# Mutating a nanobody against a GCN5-related N-acetyltransferase

The target is a bacterial GCN5-related N-acetyltransferase, or possibly one domain of it.

Target sequence: MYIRIAIDDDLNALATLFDEYRMCLGRESNLKDCKAFIQARLFENDSVIFLAFKSDVPVGFIQLFPSYSTILLKPLWYFDDLFVLEDYRGSGIATALVAKAKELADEAQVVAVRRDNIEGEGFLLI

Starting nanobody, numbered sequentially along the chain: QVQLQESGGGLVQAGGSLRLSCAASGSTIRGLNVGWYRQAPGKQREFVAISLPRMSIYAGSVKGRFTISRDNAKNTVYLQMNSLEPEDTAVYYCNVEKEPAAYWGQGTQVTVSA

Folding the sequences together gives this model.
């Protein structure tokens, strides 16, 4: 298993994974809009995506979003979207993705948070 | 296969500057993630900076003093190190992430005297 930050050449793999993720959450397949969305994220540098590979096959991702905390007066990263293909679940891939993303945050001295599920507020803990 | 060659290390007084180079061969680094790490004697290797294609992330200890940059035409990544401190003394390594592995250079020594 190999984990790295996604690059432009990963666009098609990420689009497929994002489409599968969204369908697991009850959305209809929309590969075209997933591709456009990811293209924009990679171009604007407004998220960091870790991509996990098994035998050179992309099998999962975690996306984090750089932001800021007014209470802490510091930058922070939200660890938001986490997904592993169903056939690859239960082998520690999700745990490894979280660990890799948190390692980078710790090294960068950025506060790392997971989005909490706040009833009625629109935040979801994934 | 990617081969990496670091250069530009040396001895410098505190407050000084150095620019490290990481020349790549065997593959273009365009569109790949290229990082800098360092290891002082008796310590674990630590993260310094990583250049993503359109952004950079820095270790908290070097942010504002170090700048990572690229020259894709020369297939080379640079680390500009300003306001150097004795604590920056280490062997500096670059790496390129290209599955199934990360590729590392041999390192270049940076020594910052008080």
């Amino acid at each position: 298993m190999y984990i790295r930050i996604a690059i432009d050449d990963d666009l098609n793999a990420l689009a497929t994974l994002f489409d599968e993720y969204r369908m697991c959450l009850g959305r209809e397949s929309n590969l075209k809009d997933c591709k456009a969305f990811i293209q924009a994220r990679l171009f604007e540098n407004d998220s960091v995506i870790f991509l996990a590979f098994k035998s050179d096959v992309p099998v999962g991702f975690i996306q984090l979003f750089p932001s800021y905390s007014t209470i802490l007066l510091k930058p922070l990263w939200y660890f938001d979207d986490l997904f592993v293909l169903e056939d690859y679940r239960g082998s520690g891939i999700a745990t490894a993705l979280v660990a890799k993303a948190k390692e980078l945050a710790d090294e960068a001295q950025v506060v790392a948070v997971r989005r909490d599920n706040i009833e009625g507020e629109g935040f979801l803990l994934i | 296969q990617v081969q990496l060659q670091e250069s530009g290390g040396g001895l410098v007084q505190a407050g000084g500057s150095l620019r490290l180079s990481c020349a790549a061969s065997g593959s273009t680094i365009r569109g790949l993630n290229v990082g800098w790490y360092r290891q002082a004697p008796g310590k674990q290797r630590e993260f310094v900076a990583i250049s993503l294609p359109r952004m950079s992330i820095y270790a908290g200890s070097v942010k504002g003093r170090f700048t990572i940059s690229r020259d894709n035409a020369k297939n080379t990544v640079y680390l500009q190190m300003n306001s150097l401190e004795p604590e920056d003394t280490a062997v500096y390594y670059c790496n390129v992430e290209k599955e199934p592995a990360a590729y590392w250079g041999q390192g270049t020594q940076v020594t910052v005297s008080a």

Every structure and effect described here is a prediction, and none rests on measured binding.

## Round 1: M55I

M55I is predicted to make the nanobody bind far worse. In the starting design, M55 of CDR2 rests against N45 in a target loop; with isoleucine, no reliable complex emerges. A flexible, unbranched side chain may fit here better than one that branches beside the backbone. The starting sequence remains the working design.

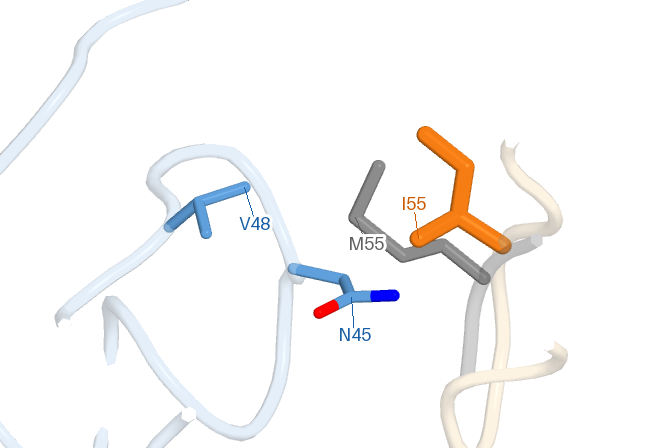
M55I beside target N45 and V48, with the old side chain gray, the new one orange and target residues blue. Throughout, dashed lines are the polar contacts of just the one model drawn; the discussion ignores those that don't recur across predictions.

## Round 2: M55Q/A102I

For the M55Q/A102I variant, predicted affinity falls sharply, and the pair is dropped. Glutamine puts a polar amide where methionine meets target N45, while isoleucine enlarges a CDR3 residue that only grazes target Y2. The binding pose becomes uncertain, and either mutation could be responsible.

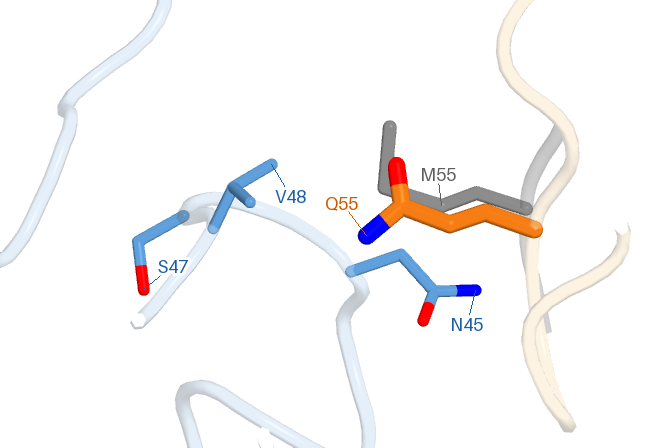
M55Q with target N45, S47 and V48.

## Round 3: L52K/I57T

Variant L52K/I57T has a computed affinity far below that of the working design, which stays unchanged. Both original CDR2 residues make nonpolar contacts: L52 with target I5, and I57 with target W77 and L104. The variant has no dependable pose. A charge and a smaller, polar side chain probably suit these greasy surfaces poorly, though their effects cannot be separated.

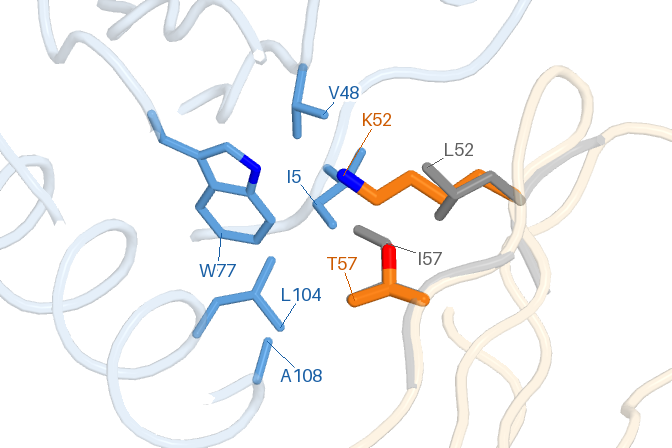
L52K/I57T overlaid on the earlier pose, near target I5, W77 and L104.

## Round 4: L32F/N33S

L32F/N33S is expected to weaken binding greatly and is set aside. In CDR1, L32 brushes target I7, and N33 hydrogen bonds to the backbone of target I5. Serine may be too short to reach that backbone, or phenylalanine too bulky for its place, but the modelled complex is too uncertain to tell.

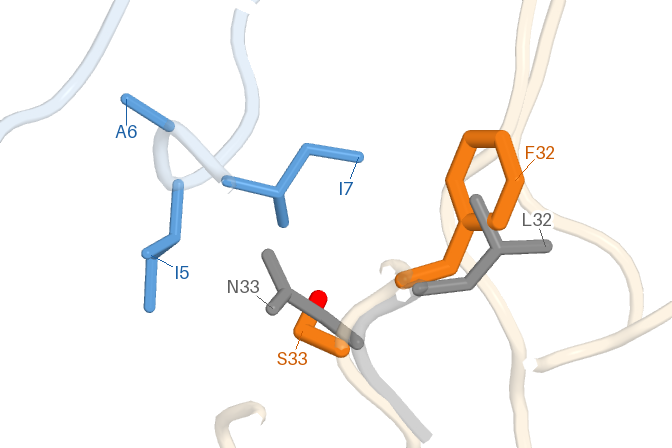
L32F/N33S beside target I5, A6 and I7.

## Round 5: R54S/Y58S

With R54S/Y58S, modelled affinity drops steeply, so neither mutation is kept. R54 in CDR2 forms a salt bridge with target D8, hydrogen bonds to the L42 backbone, lies against F43 and uses its own backbone to bond with N45. Binder Y58 only skims target A108. Two serines remove much of this contact surface, which may explain why no convincing pose is found.

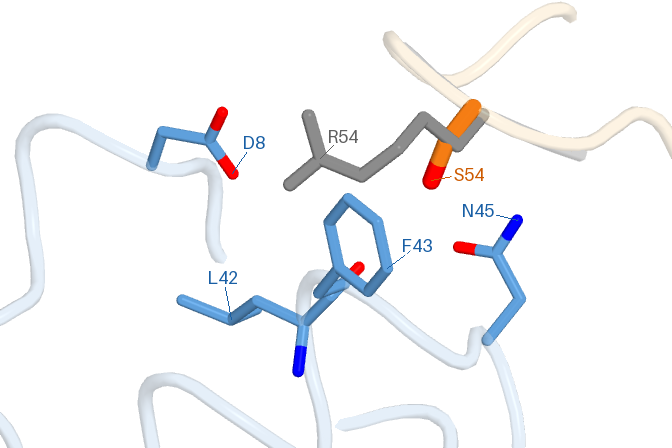
R54S placed on the earlier pose, with target D8, L42, F43 and N45.

## Round 6: I50T

Variant I50T shows greatly decreased predicted affinity and is discarded. I50 in CDR2 has no steady contact with the target, so the contacts do not explain why the complex becomes unreliable. Its nonpolar side chain may support neighboring binder residues that do touch the target.

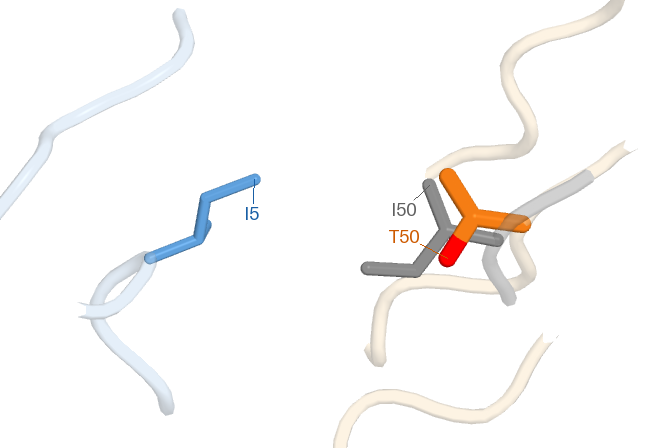
I50T near target I5.

## Round 7: L32V/R54A

L32V/R54A makes the nanobody a far worse binder in the prediction, and the working design stands. Valine shortens the residue near target I7, and alanine removes the side chain that reaches target D8, L42 and F43. No trustworthy pose remains. R54 has more contacts to lose, but this pair does not isolate it.

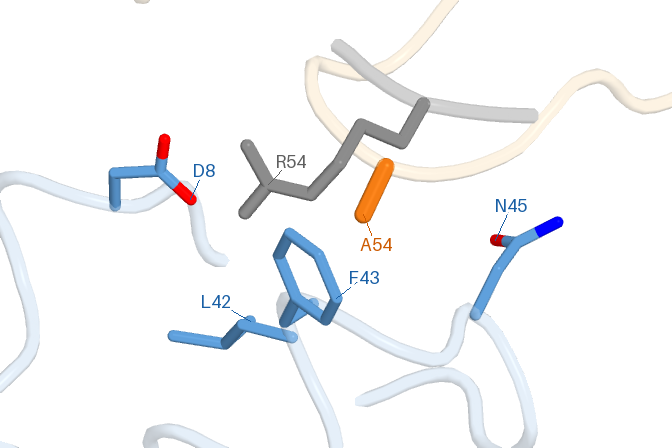
R54A with target D8, L42, F43 and N45.

## Round 8: E97R/A101V

For E97R/A101V, expected affinity falls far below that of the working design, and the variant is dropped. In CDR3, E97 lies against R4 on a target strand, while A101 scarcely reaches target Y2. The mutations put a positive charge beside the target's arginine and add bulk near its tyrosine, and the pose is left unresolved.

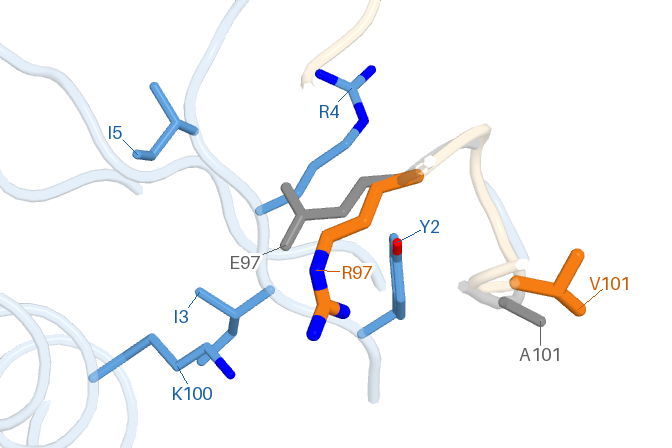
E97R/A101V overlaid on the earlier pose, near target Y2, I3, R4 and I5.

## Round 9: E97R

Variant E97R also has greatly reduced computed affinity and is not kept. The charge reversal is therefore enough to unsettle the complex without A101V. Repulsion from target R4 is a plausible cause, as is the loss of a well-fitting acidic partner for it.

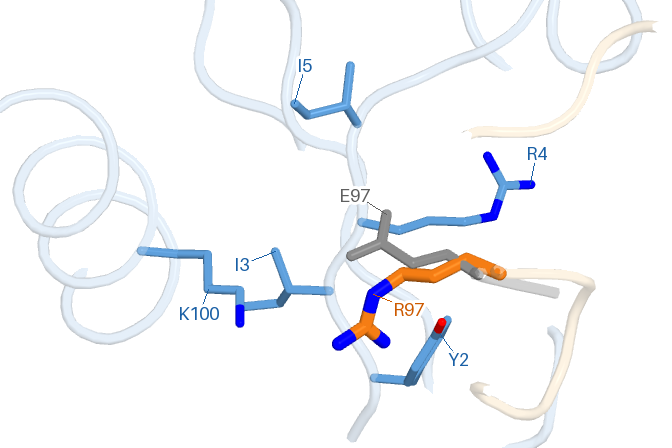
E97R placed on the earlier pose, near target Y2, I3, R4 and I5.

## Round 10: I50W

I50W is predicted to impair binding severely and is discarded. Like threonine, tryptophan leaves no credible pose, although the original isoleucine makes no lasting target contact. With both a small polar and a large aromatic replacement faring badly, the position seems to need a medium-sized nonpolar residue, perhaps to hold CDR2 in shape.

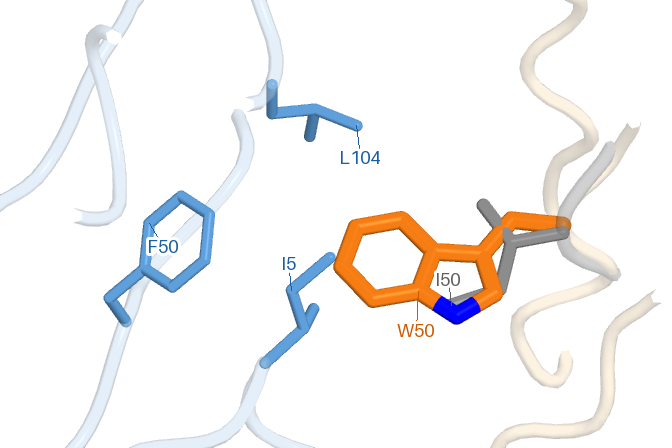
I50W overlaid on the earlier pose, with target I5, F50 and L104.

## Round 11: P53T/Y58L

For P53T/Y58L, predicted affinity rises sharply, and this becomes the working design. P53 in CDR2 hardly touches target I7, whereas T53 hydrogen bonds to the target's L42 backbone and to N45, reaching the latter through both side chain and backbone. Threonine offers a hydroxyl and a backbone NH that proline lacks. L58, like the tyrosine before it, only grazes target A108.

CDR1 also resettles. G31 gains a backbone-to-backbone hydrogen bond with target D8, L32 packs against target I7, and N33 switches from the backbone of target I5 to that of A6. Meanwhile, R54 gives up its salt bridge with target D8 and its bond to L42. The new contacts point toward position 53, but neither mutation is tested alone.

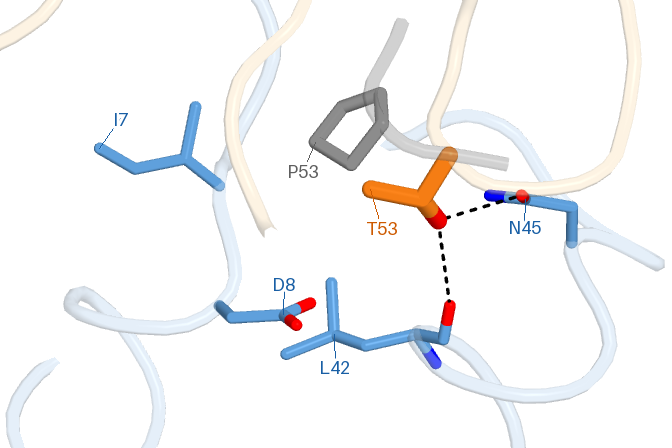
P53T with target I7, D8, L42 and N45.

## Round 12: R54L/K98T

Variant R54L/K98T has far lower modelled affinity than the new working design and is dropped. R54 now lies along target F43, E44 and N45, with hydrogen bonds to the F43 backbone and to N45. K98 in CDR3 rests on target I7. Both replacements shorten a long side chain and remove a positive charge, and the uncertain pose cannot show which matters more.

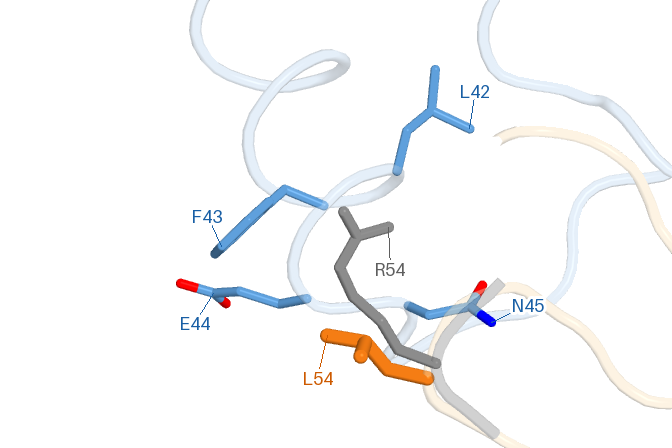
R54L beside target L42, F43, E44 and N45.

## Round 13: L58I/E97N

L58I/E97N is computed to make binding much weaker and is not carried forward. L58 is only marginally in touch with target A108, while E97 now hydrogen bonds to target Y2 as well as lying against R4. Shorter, neutral asparagine may serve neither partner well, but no clear pose emerges and L58I could contribute.

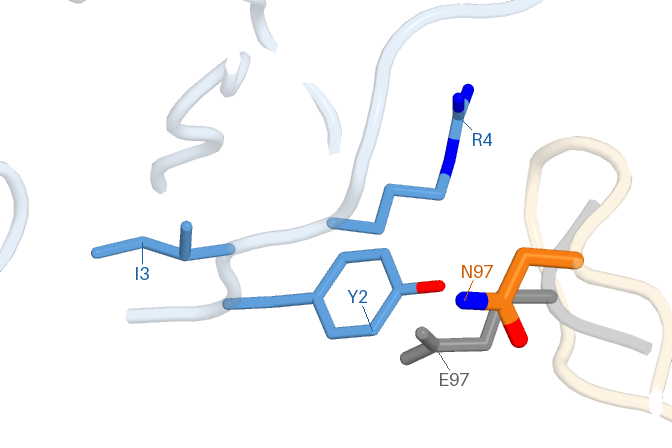
E97N with target Y2, I3 and R4.

## Round 14: E97W

For E97W, predicted affinity plunges, leaving the working design unchanged. A bulky indole replaces the carboxylate beside target Y2 and R4, and the complex cannot be placed with confidence. Since tryptophan is uncharged, repulsion cannot explain every loss at position 97. Glutamate's combination of size, negative charge and hydrogen bonding probably matters.

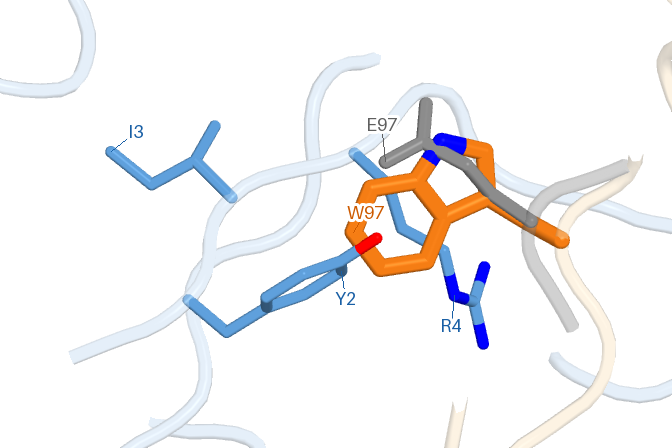
E97W placed on the earlier pose, near target Y2, I3 and R4.

## Round 15: R54I/P100Y

Variant R54I/P100Y roughly matches the working design in expected affinity and is not adopted. I54 keeps the contact with target E44 and the backbone bond to N45 but loses F43. In CDR3, Y100 retains proline's packing against target F53 and D56, loses Y2 and adds a hydrogen bond to the D56 backbone. Binder M55 gains a backbone bond to target N45 and a contact with P66.

Gains may be offsetting losses here. Arginine is evidently not indispensable at position 54, at least alongside Y100.

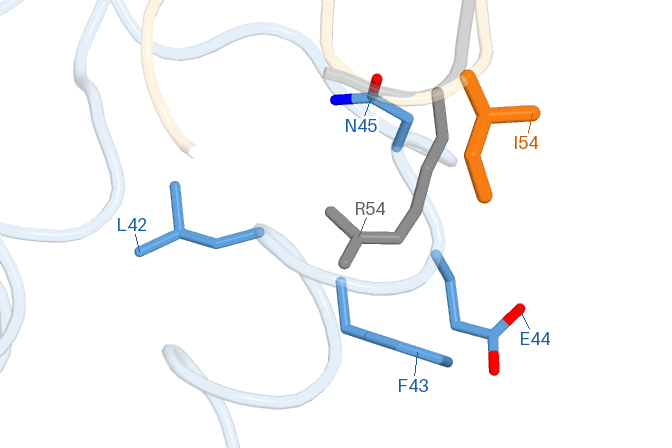
R54I with target L42, F43, E44 and N45.

## Round 16: A102K

A102K is predicted to make the nanobody bind far worse and is discarded. In the working design, the backbone of A102 hydrogen bonds to target Y2, whereas K102 makes no steady contact. Three more binder backbone bonds disappear: those from T53 and R54 to target N45, and from E99 to target R4. N33 regains its bond to target I5. Losses so widely spread suggest that the long, charged lysine shifts the whole pose.

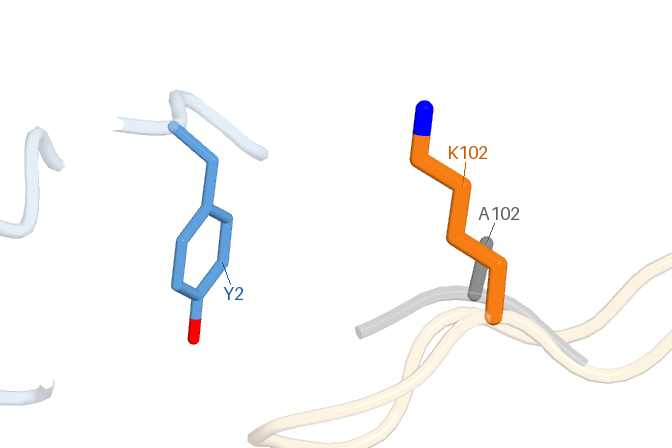
A102K near target Y2.

## Round 17: N33Y

For N33Y, computed affinity falls steeply, and asparagine stays. N33 hydrogen bonds to the backbone of target A6, and the tyrosine variant has no reliable pose. A compact amide can approach the target's main chain closely, where a large ring probably cannot fit.

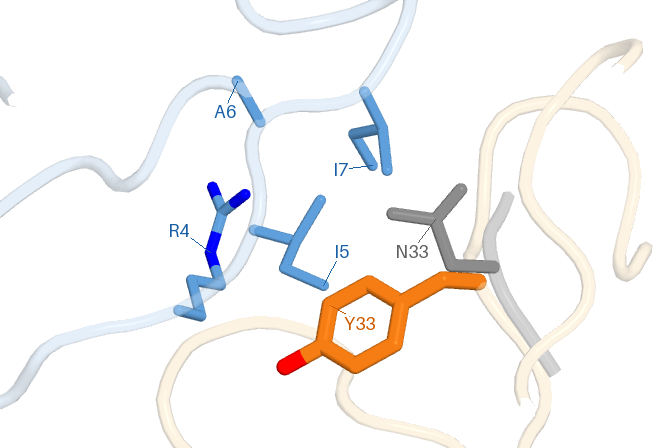
N33Y beside target R4, I5, A6 and I7.

## Round 18: R30S/P100T

Variant R30S/P100T has increased predicted affinity and becomes the working design. Neither arginine nor serine at CDR1 position 30 touches the target steadily. T100 preserves proline's packing against target Y2, F53 and D56 and adds a hydrogen bond to D56, although binder A102 loses its backbone bond to Y2. A small hydroxyl-bearing residue seems well suited to this partly aromatic, partly acidic patch, but R30S may share the credit.

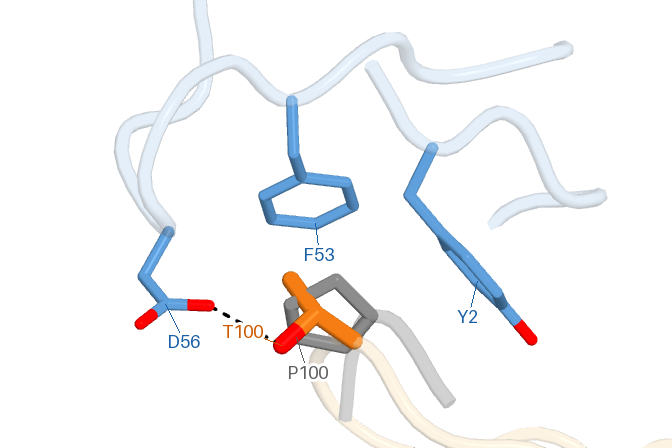
P100T with target Y2, F53 and D56.

## Round 19: T53Q

T53Q is predicted to make the nanobody bind better and is kept. By this stage, the only steady contact of T53 is its backbone hydrogen bond to target N45, which glutamine preserves. Neighboring L52 moves its packing from target I5 to N45. No new side-chain bond explains the gain, so glutamine may act by adjusting how CDR2 sits.

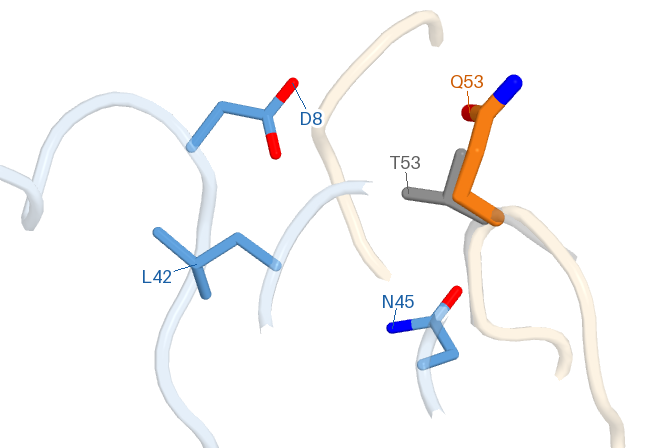
T53Q with target D8, L42 and N45.

## The final design

The best design overall carries R30S, P53Q, Y58L and P100T. Its interface is modelled with confidence, and it is predicted to bind far better than the starting nanobody.

Final sequence: QVQLQESGGGLVQAGGSLRLSCAASGSTISGLNVGWYRQAPGKQREFVAISLQRMSILAGSVKGRFTISRDNAKNTVYLQMNSLEPEDTAVYYCNVEKETAAYWGQGTQVTVSA

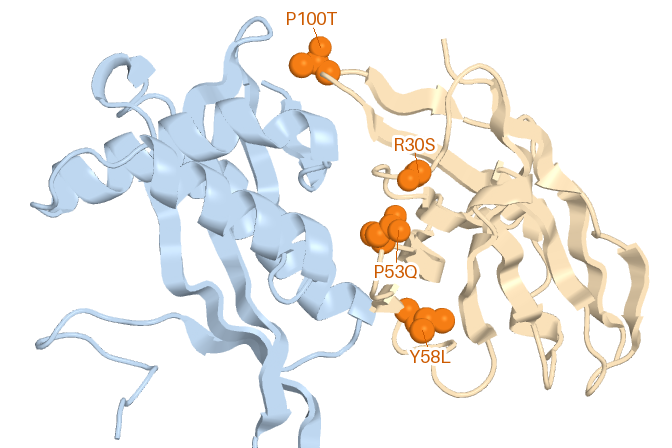
The final complex, with the target pale blue, the binder pale orange and side chains that differ from the start as orange spheres.

## What this target wants from a binder

Along the target's N-terminal stretch, from Y2 to D8, the predictions favor close hydrogen bonding, much of it through the binder's backbone at G31, E99 and A101. They favor a compact amide at binder position 33, glutamate at 97 beside target Y2 and R4, and packing from L32 and K98 against target I7. Threonine at 100 appears to suit target Y2, F53 and D56.

Around target N45, the predictions favor backbone bonds from binder positions 53 and 54, with glutamine the best residue tried at 53 and flexible methionine at 55. R54 covers target F43 to N45, but its original salt bridge is dispensable. Binder F47 and I57 supply nonpolar cover for target L104, with I57 also meeting W77, while framework G60 and K63 bond to the backbone of target E107 and A108.

The clearest changes to avoid are those predicted to weaken binding on their own: tyrosine at 33, threonine or tryptophan at 50, isoleucine at 55, arginine or tryptophan at 97, and lysine at 102. The predictions favor keeping I50 even though it makes no steady contact with the target.